Student: The target is a DUF7793 domain-containing protein: MNQQISINKAKFWTDERGILFCEFDNQDVYHKLDIDSVKIYEEAIISLTQGKSMPFLIDARNTRGSFTSKSAKLFAKSKIFKQARICEAFVVNSIKTELLINSFKRIYDPNTPFLVFNDIERALDYCLEAIQRYDEDN

The starting nanobody, numbered sequentially along its chain, is: QVQLVESGGGLVQPGRSLRLSCAASGYKISLYSMAWYRQAPGKQRELVASIRTSGKTEYADSVKGRFTISRDNGKNTVYLQMNSLKPEDTAVYYCNVKYSDYWGQGTQVTVSS

The two are predicted to dock like this:
């Protein structure tokens, strides 16, 4: 069942392969994701994953803006996100966004594997390989 | 930011050994599959060896039994032990976070009399 949840300029859904997709589409360069946004996203993730662990494919190609440091820390330390994520594949179209993601993940969330791509098909390949590896090792 | 730095290459005679190292920063290699690739002049880059987070390894047929990939997660370093080197092993060797665009600058291995 391919249910989609749209909230706070983001769309969340899963597919039959077991990938959780997130697409952010914020065009306001001054918009910063805050603590309330993190909690709303946690609820969407619970609803979609229903206790399963999945790779997340995060499409950040069409989004502007940033995180507050408080929301970044809460996102990184969320037990809900930690339990749901096998790994993260970020899709970007700028070096600036790539550097921000790398810096954020290294500082705040160093224990969740992630990669950054400029090609969504390569991000999908990473997610599919992560599912296969997870199934073989568990 | 993310860096992979290869070392340990050089000029050696056939039959000898070399140990390549790949020091990583910006990533905890314990969380990723890591790989060595090589590229000889005029050839496409090819997978030599990979190691999963579980420790499972894979090798190209041309190096099986001669090369061993390993990692030291405490030093955040990946190794390639290359034994019984042949002239055909001459190439630039690259370390890679598998599935990514993150590559080292490469280290030259030349096997020649």
């Amino acid at each position: 069942m391919n249910q989609q949840i749209s909230i706070n300029k983001a769309k969340f859904w899963t597919d039959e392969r077991g990938i959780l997709f997130c697409e952010f589409d914020n065009q306001d360069v001054y918009h910063k994701l805050d603590i309330d946004s993190v909690k709303i996203y946690e609820e969407a993730i619970i609803s979609l994953t229903q206790g399963k662990s999945m790779p997340f494919l995060i499409d950040a190609r069409n989004t502007r803006g940033s995180f507050t440091s408080k929301s970044a820390k809460l996102f990184a330390k969320s037990k809900i996100f930690k339990q749901a994520r096998i790994c993260e594949a970020f899709v970007v179209n700028s070096i600036k966004t790539e550097l921000l993601i790398n810096s954020f993940k290294r500082i705040y969330d160093p224990n969740t594997p992630f990669l950054v791509f400029n090609d969504i098909e390569r991000a999908l390949d990473y997610c599919l390989e992560a599912i296969q590896r997870y199934d073989e090792d568990n | 930011q993310v860096q992979l730095v290869e070392s340990g290459g050089g000029l050696v005679q056939p039959g000898r050994s070399l140990r390549l190292s790949c020091a990583a920063s910006g990533y905890k290699i314990s969380l990723y599959s890591m790989a060595w690739y090589r590229q000889a002049p005029g050839k496409q880059r090819e997978l030599v060896a990979s190691i999963r987070t579980s420790g499972k390894t894979e090798y190209a047929d041309s190096v099986k039994g001669r090369f061993t990939i390993s990692r030291d997660n405490g030093k955040n370093t990946v190794y390639l032990q290359m034994n019984s080197l042949k002239p055909e092993d001459t190439a630039v060797y690259y370390c890679n976070v598998k599935y990514s665009d993150y590559w080292g600058q490469g280290t030259q291995v030349t096997v020649s009399s």

Tutor: Every structure and every effect on binding here is a computational prediction, not a measurement.

Student: The first candidate carries K56S and E58T in CDR2. Binder Lys56 grazes target Glu136, while binder Glu58 has no consistent partner. Gain, loss, or wash?

Tutor: A predicted loss, so the starting design remains our reference, the best so far. The candidate has no reliable placement on the target, and the sparse original contacts don't explain why.

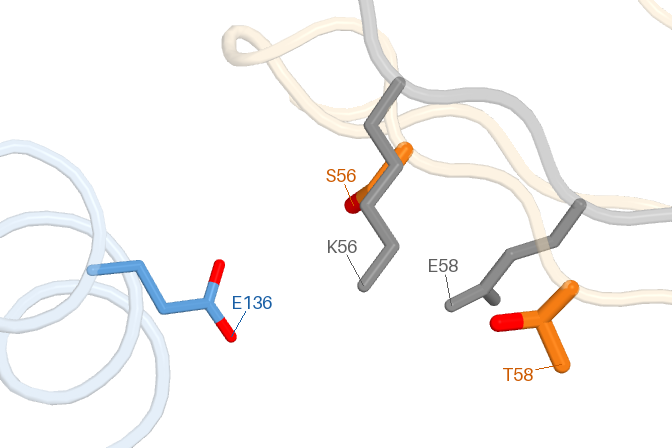
K56S and E58T near target Glu136, with old side chains gray, new ones orange and target residues blue. In every panel, a dashed line is a polar contact in that particular model; the discussion ignores those that don't recur across predictions.

Student: In CDR1, Tyr27 rests against target Leu115. Binder Tyr32 lies along target Pro113, Phe114 and Leu115, hydrogen-bonding to the Phe114 backbone. How do Y27L and Y32D alter recognition?

Tutor: Predicted recognition worsens sharply, with no dependable binding arrangement. Removing two rings and putting a charge beside a nonpolar patch may both contribute.

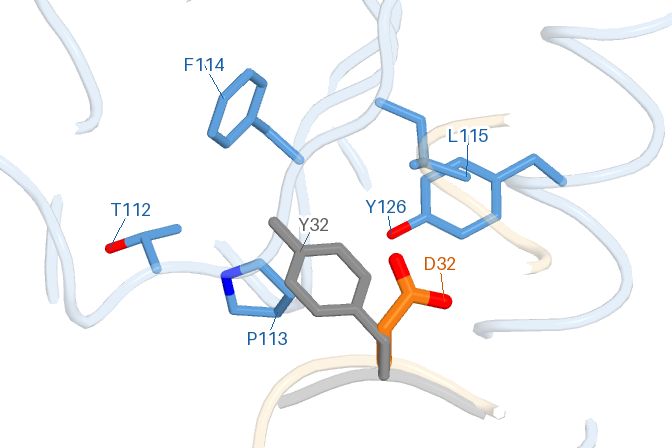
Y32D, overlaid on the reference pose, with target Pro113, Phe114, Leu115 and Tyr126.

Student: Leu31 in CDR1 touches target Asn111 and Pro113, and Asp101 in CDR3 forms a salt bridge with target Arg122. Do L31F and D101N improve recognition?

Tutor: No, it is predicted to be far worse, and the new contacts are uncertain. Neutral asparagine cannot keep the salt bridge, a plausible cost, though phenylalanine may share the blame.

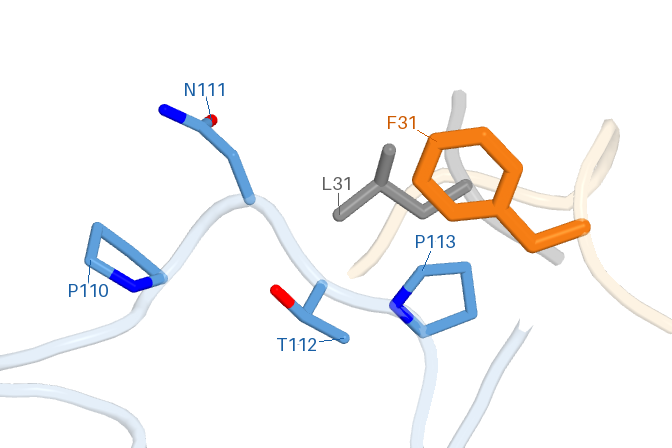
L31F beside target Pro110, Asn111, Thr112 and Pro113.

Student: L31G changes that same leucine, and S100N changes a CDR3 serine that touches target Leu115 and bonds through its backbone to target Arg122. Does this candidate bind less well than the reference?

Tutor: Yes, less well in the prediction, without settling into a clear position. Glycine removes the side chain that meets the target's loop and may make CDR1 floppier. The asparagine's effect can't be separated out.

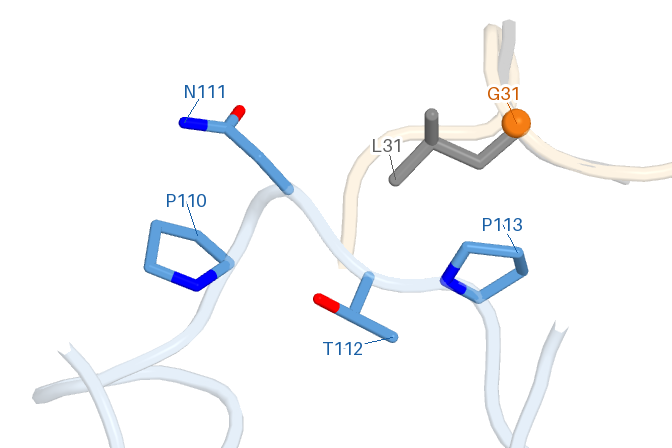
L31G, overlaid on the reference pose, with target Pro110 through Pro113.

Student: Tyr99 in CDR3 sits against target Tyr126 and Glu129, hydrogen-bonding to Glu129 and, through its backbone, to target Arg122. With Y99H, plus L31I beside the target's loop, would the binder lose grip?

Tutor: Yes, its grip is expected to loosen. No trustworthy pose emerges, but the smaller histidine may cover the target's helix less well, and isoleucine's different branching may matter too.

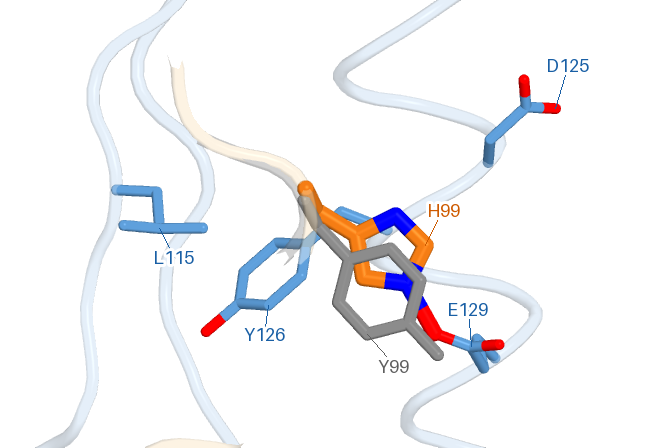
Y99H with target Leu115, Asp125, Tyr126 and Glu129.

Student: Y32W replaces the tyrosine bonded to target Phe114, and K98S replaces a CDR3 lysine that only brushes target Leu115. Quick sanity check: gain, loss, or wash?

Tutor: A large predicted loss, leaving the binder's placement unclear. Tryptophan is bulkier and lacks tyrosine's hydroxyl, so it may give up that bond without finding a substitute. The lysine's faint contact explains little.

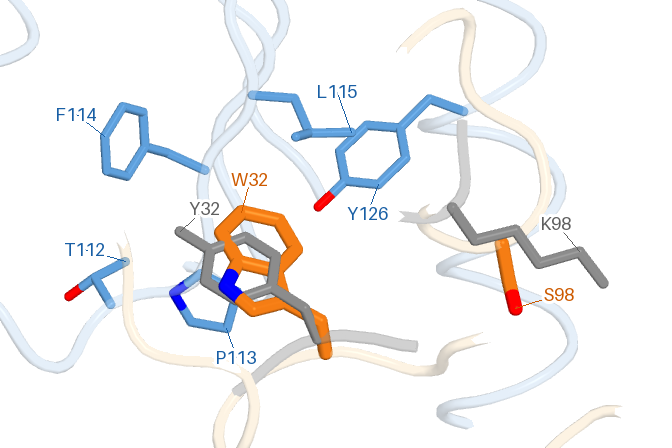
Y32W and K98S with target Pro113, Phe114, Leu115 and Tyr126.

Student: Binder Leu31 still meets target Asn111 and Pro113, while Tyr102 in CDR3 hydrogen-bonds to target Glu98. Do L31W and Y102R confer improved recognition?

Tutor: Yes, predicted recognition improves, and this becomes the reference. Trp31 spreads across target Asn111, Thr112 and Pro113. Arg102 forms a salt bridge with target Glu98, lies against Phe117 and hydrogen-bonds to Asn118. Broader loop coverage and charge pairing could each help.

Elsewhere, binder Tyr32, Val97 and Asp101 gain contact with target Tyr126, Leu115 and Phe117, respectively. Binder Lys28 and Tyr99 lose their bonds to target Asn111 and Arg122, and Tyr32 stops leaning on target Phe114 but keeps its backbone bond.

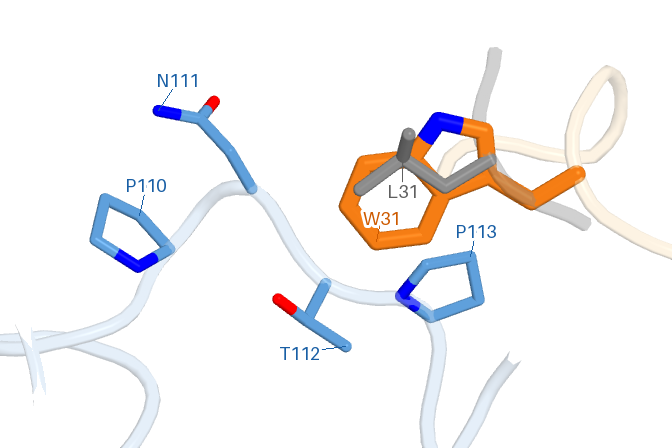
L31W beside target Pro110, Asn111, Thr112 and Pro113.

Student: In this reference, binder Tyr99 lies against target Asp125, Tyr126 and Glu129, and binder Ser100 hardly reaches target Phe117. Do Y99R and S100Y make it bind less well?

Tutor: Yes, far less well by prediction, with no reliable pose. Arginine might seem suited to those acidic neighbours, but it may replace a flat ring's packing poorly. The new tyrosine could also fit badly.

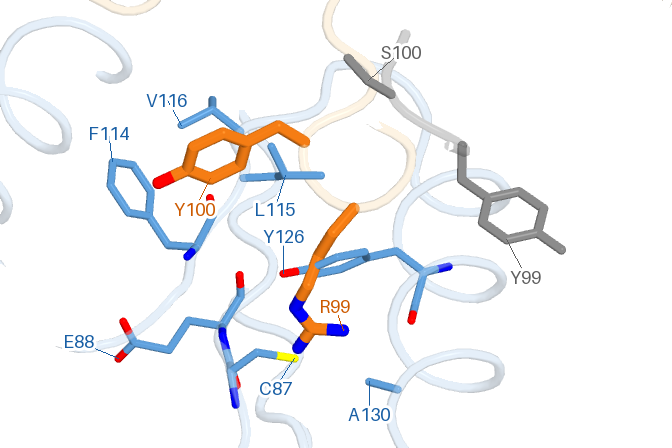
Y99R and S100Y, overlaid on the reference pose, with target residues including Phe114, Leu115, Val116 and Tyr126.

Student: Arg52 in CDR2 forms a salt bridge with target Glu136. If R52Y were combined with Y99A, at the tyrosine facing the target's helix, would the binder lose grip?

Tutor: Yes, its modelled grip loosens greatly. The new contacts can't be assigned, but losing a charge pair and a ring probably weakens two holds on the same helix.

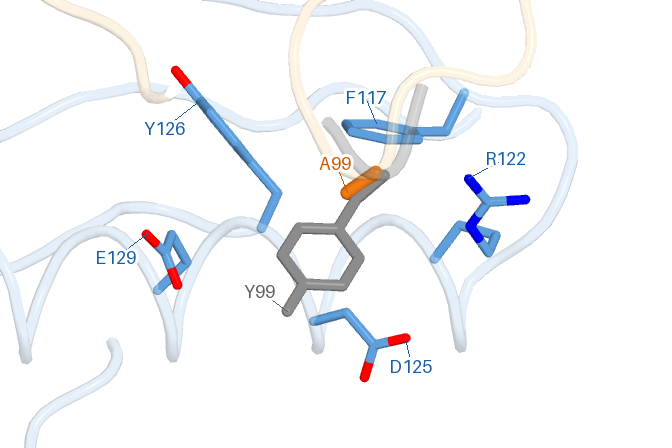
Y99A with target Phe117, Arg122, Asp125, Tyr126 and Glu129.

Student: Ser33 in CDR1 hydrogen-bonds to target Glu129, and binder Arg102 engages target Glu98, Phe117 and Asn118. Are S33Y and R102T a gain, a loss, or a wash?

Tutor: A large computed loss, with no convincing placement. Threonine has neither arginine's reach nor its charge, and tyrosine may crowd a spot where serine fits.

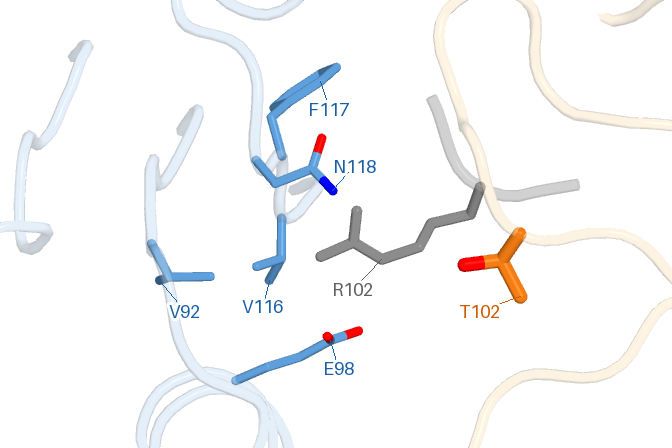
R102T with target Val92, Glu98, Val116, Phe117 and Asn118.

Student: Binder Tyr32 bonds to the target's Phe114 backbone and touches Leu115 and Tyr126, while binder Tyr99 covers target Asp125, Tyr126 and Glu129. How do Y32F and Y99L alter recognition?

Tutor: It worsens greatly in the prediction, and the pose is uncertain. Phenylalanine leaves position 32 without a hydrogen-bonding side chain, and leucine removes the flat surface at 99. Either could be responsible.

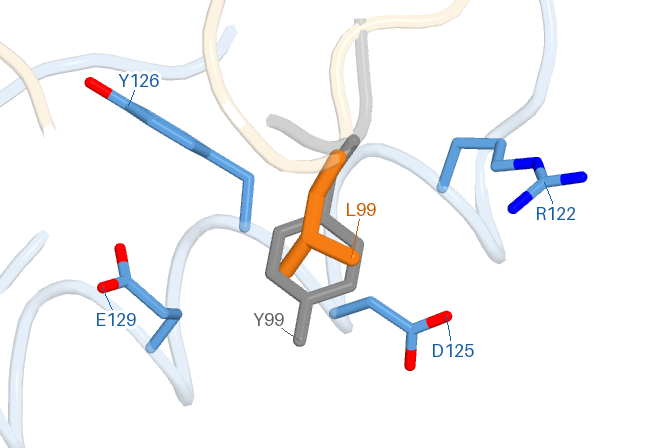
Y99L with target Arg122, Asp125, Tyr126 and Glu129.

Student: W31Y changes the ring on target Asn111, Thr112 and Pro113, and Y99F changes the ring on target Asp125, Tyr126 and Glu129. Does recognition improve?

Tutor: No, predicted recognition worsens. Phe99 keeps the same partners, but Tyr31 no longer reaches target Thr112. Binder Tyr32 also loses target Tyr126, and binder Asp101 loses its contact with target Phe117 and its bond to the Asn118 backbone. The smaller ring at 31 may seat the binder less snugly, though the missing hydroxyl at 99 could contribute.

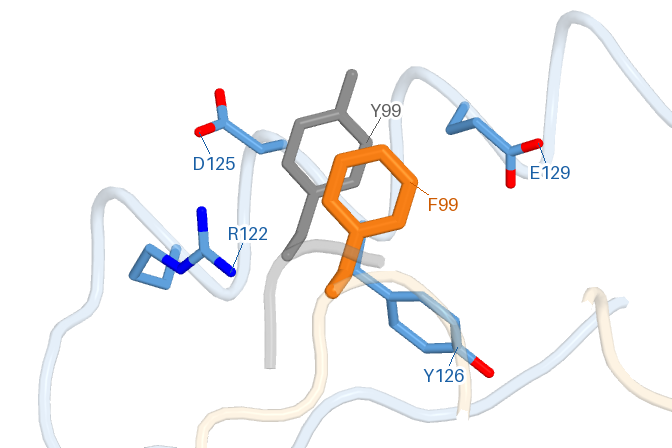
Y99F with target Arg122, Asp125, Tyr126 and Glu129.

Student: Y32Q replaces the tyrosine on target Phe114, Leu115 and Tyr126, and S100W replaces the serine skimming target Phe117. Does this candidate bind less well than the reference?

Tutor: No, it is predicted to bind far better and becomes the reference. Gln32 touches target Tyr126 and Ala130, hydrogen-bonding to the Tyr126 backbone and Arg133. Trp100 covers target Leu115 and Phe117 and bonds to the Val116 backbone.

Binder Tyr27 gains a bond to target Tyr126, the Trp31 backbone gains one to target Arg133, and binder Ser33 settles against target Glu129. Binder Trp31 and Arg102 let go of target Thr112 and Phe117, respectively. Plausibly, tryptophan takes over the nonpolar strand while glutamine's amide secures the helix, but neither mutation is tested alone.

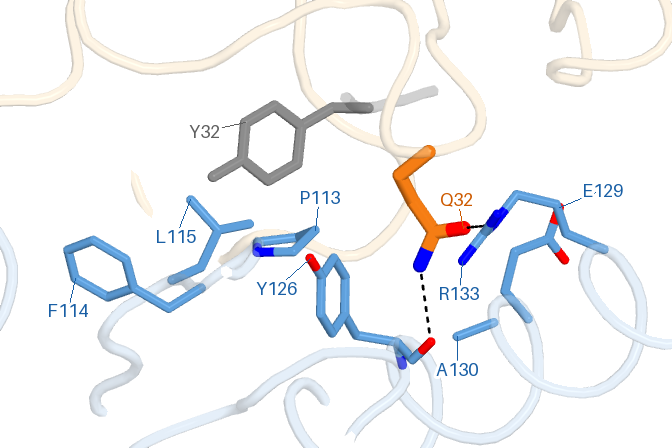
Y32Q with target residues including Phe114, Leu115, Tyr126, Ala130 and Arg133.

Student: Binder Arg52 now touches target Gln132 as well as pairing with Glu136, and Trp100 holds target Leu115 through Phe117. Would R52Y with W100I loosen the grip?

Tutor: Yes, the expected grip is much weaker, with no well-defined pose. Isoleucine offers less surface and no side-chain hydrogen bond, while tyrosine cannot form the salt bridge. Both losses may count.

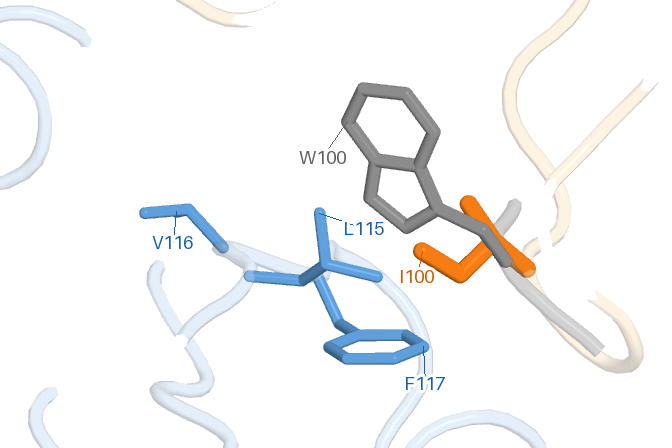
W100I, overlaid on the reference pose, with target Leu115, Val116 and Phe117.

Student: Val97 in CDR3 nestles against target Leu115 and Tyr126. Combine V97L with R52Y, again replacing the partner of target Gln132 and Glu136: gain, loss, or wash?

Tutor: A large predicted loss. Tyr52 only grazes target Glu129, and Leu97 keeps Leu115 but loses Tyr126. Binder Gln32 gains a bond to target Glu129 while losing Ala130 and its Tyr126 backbone bond, and binder Ser33 stops packing against Glu129. Every candidate with R52Y fares far worse, which suggests the salt bridge matters, although another mutation always accompanies it.

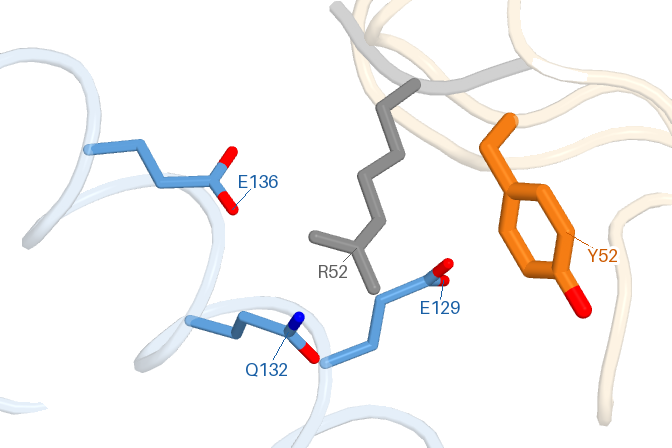
R52Y with target Glu129, Gln132 and Glu136.

Student: Which design comes out best overall?

Tutor: The one carrying L31W, Y32Q, S100W and Y102R, predicted to bind far better than the start, with a confidently modelled interface: QVQLVESGGGLVQPGRSLRLSCAASGYKISWQSMAWYRQAPGKQRELVASIRTSGKTEYADSVKGRFTISRDNGKNTVYLQMNSLKPEDTAVYYCNVKYWDRWGQGTQVTVSS

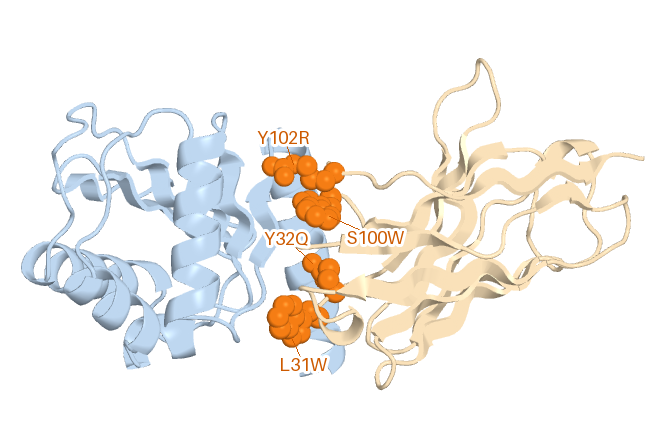
The whole final complex, with the target pale blue, the binder pale orange and side chains that differ from the start as orange spheres.

Student: So what does this target want from a binder?

Tutor: The predictions favor large rings on its loop and strand: binder Trp31 on target Pro113, and binder Trp100 on target Leu115 and Phe117, with a bond to the strand's backbone. Along the target's helix, they favor a hydrogen-bonding glutamine at binder position 32, a small serine at 33, a compact valine at 97 and tyrosines at 27 and 99. They also favor complementary charges, with binder Arg52 and Arg102 facing target Glu136 and Glu98, and binder Asp101 beside target Arg122.

They disfavor removing those charges, shrinking either tryptophan or replacing Tyr99. Because the mutations come in pairs, each single-position preference is an inference. Bulk alone is no guide: the favored combinations join close packing with a hydrogen bond or an opposite charge within reach.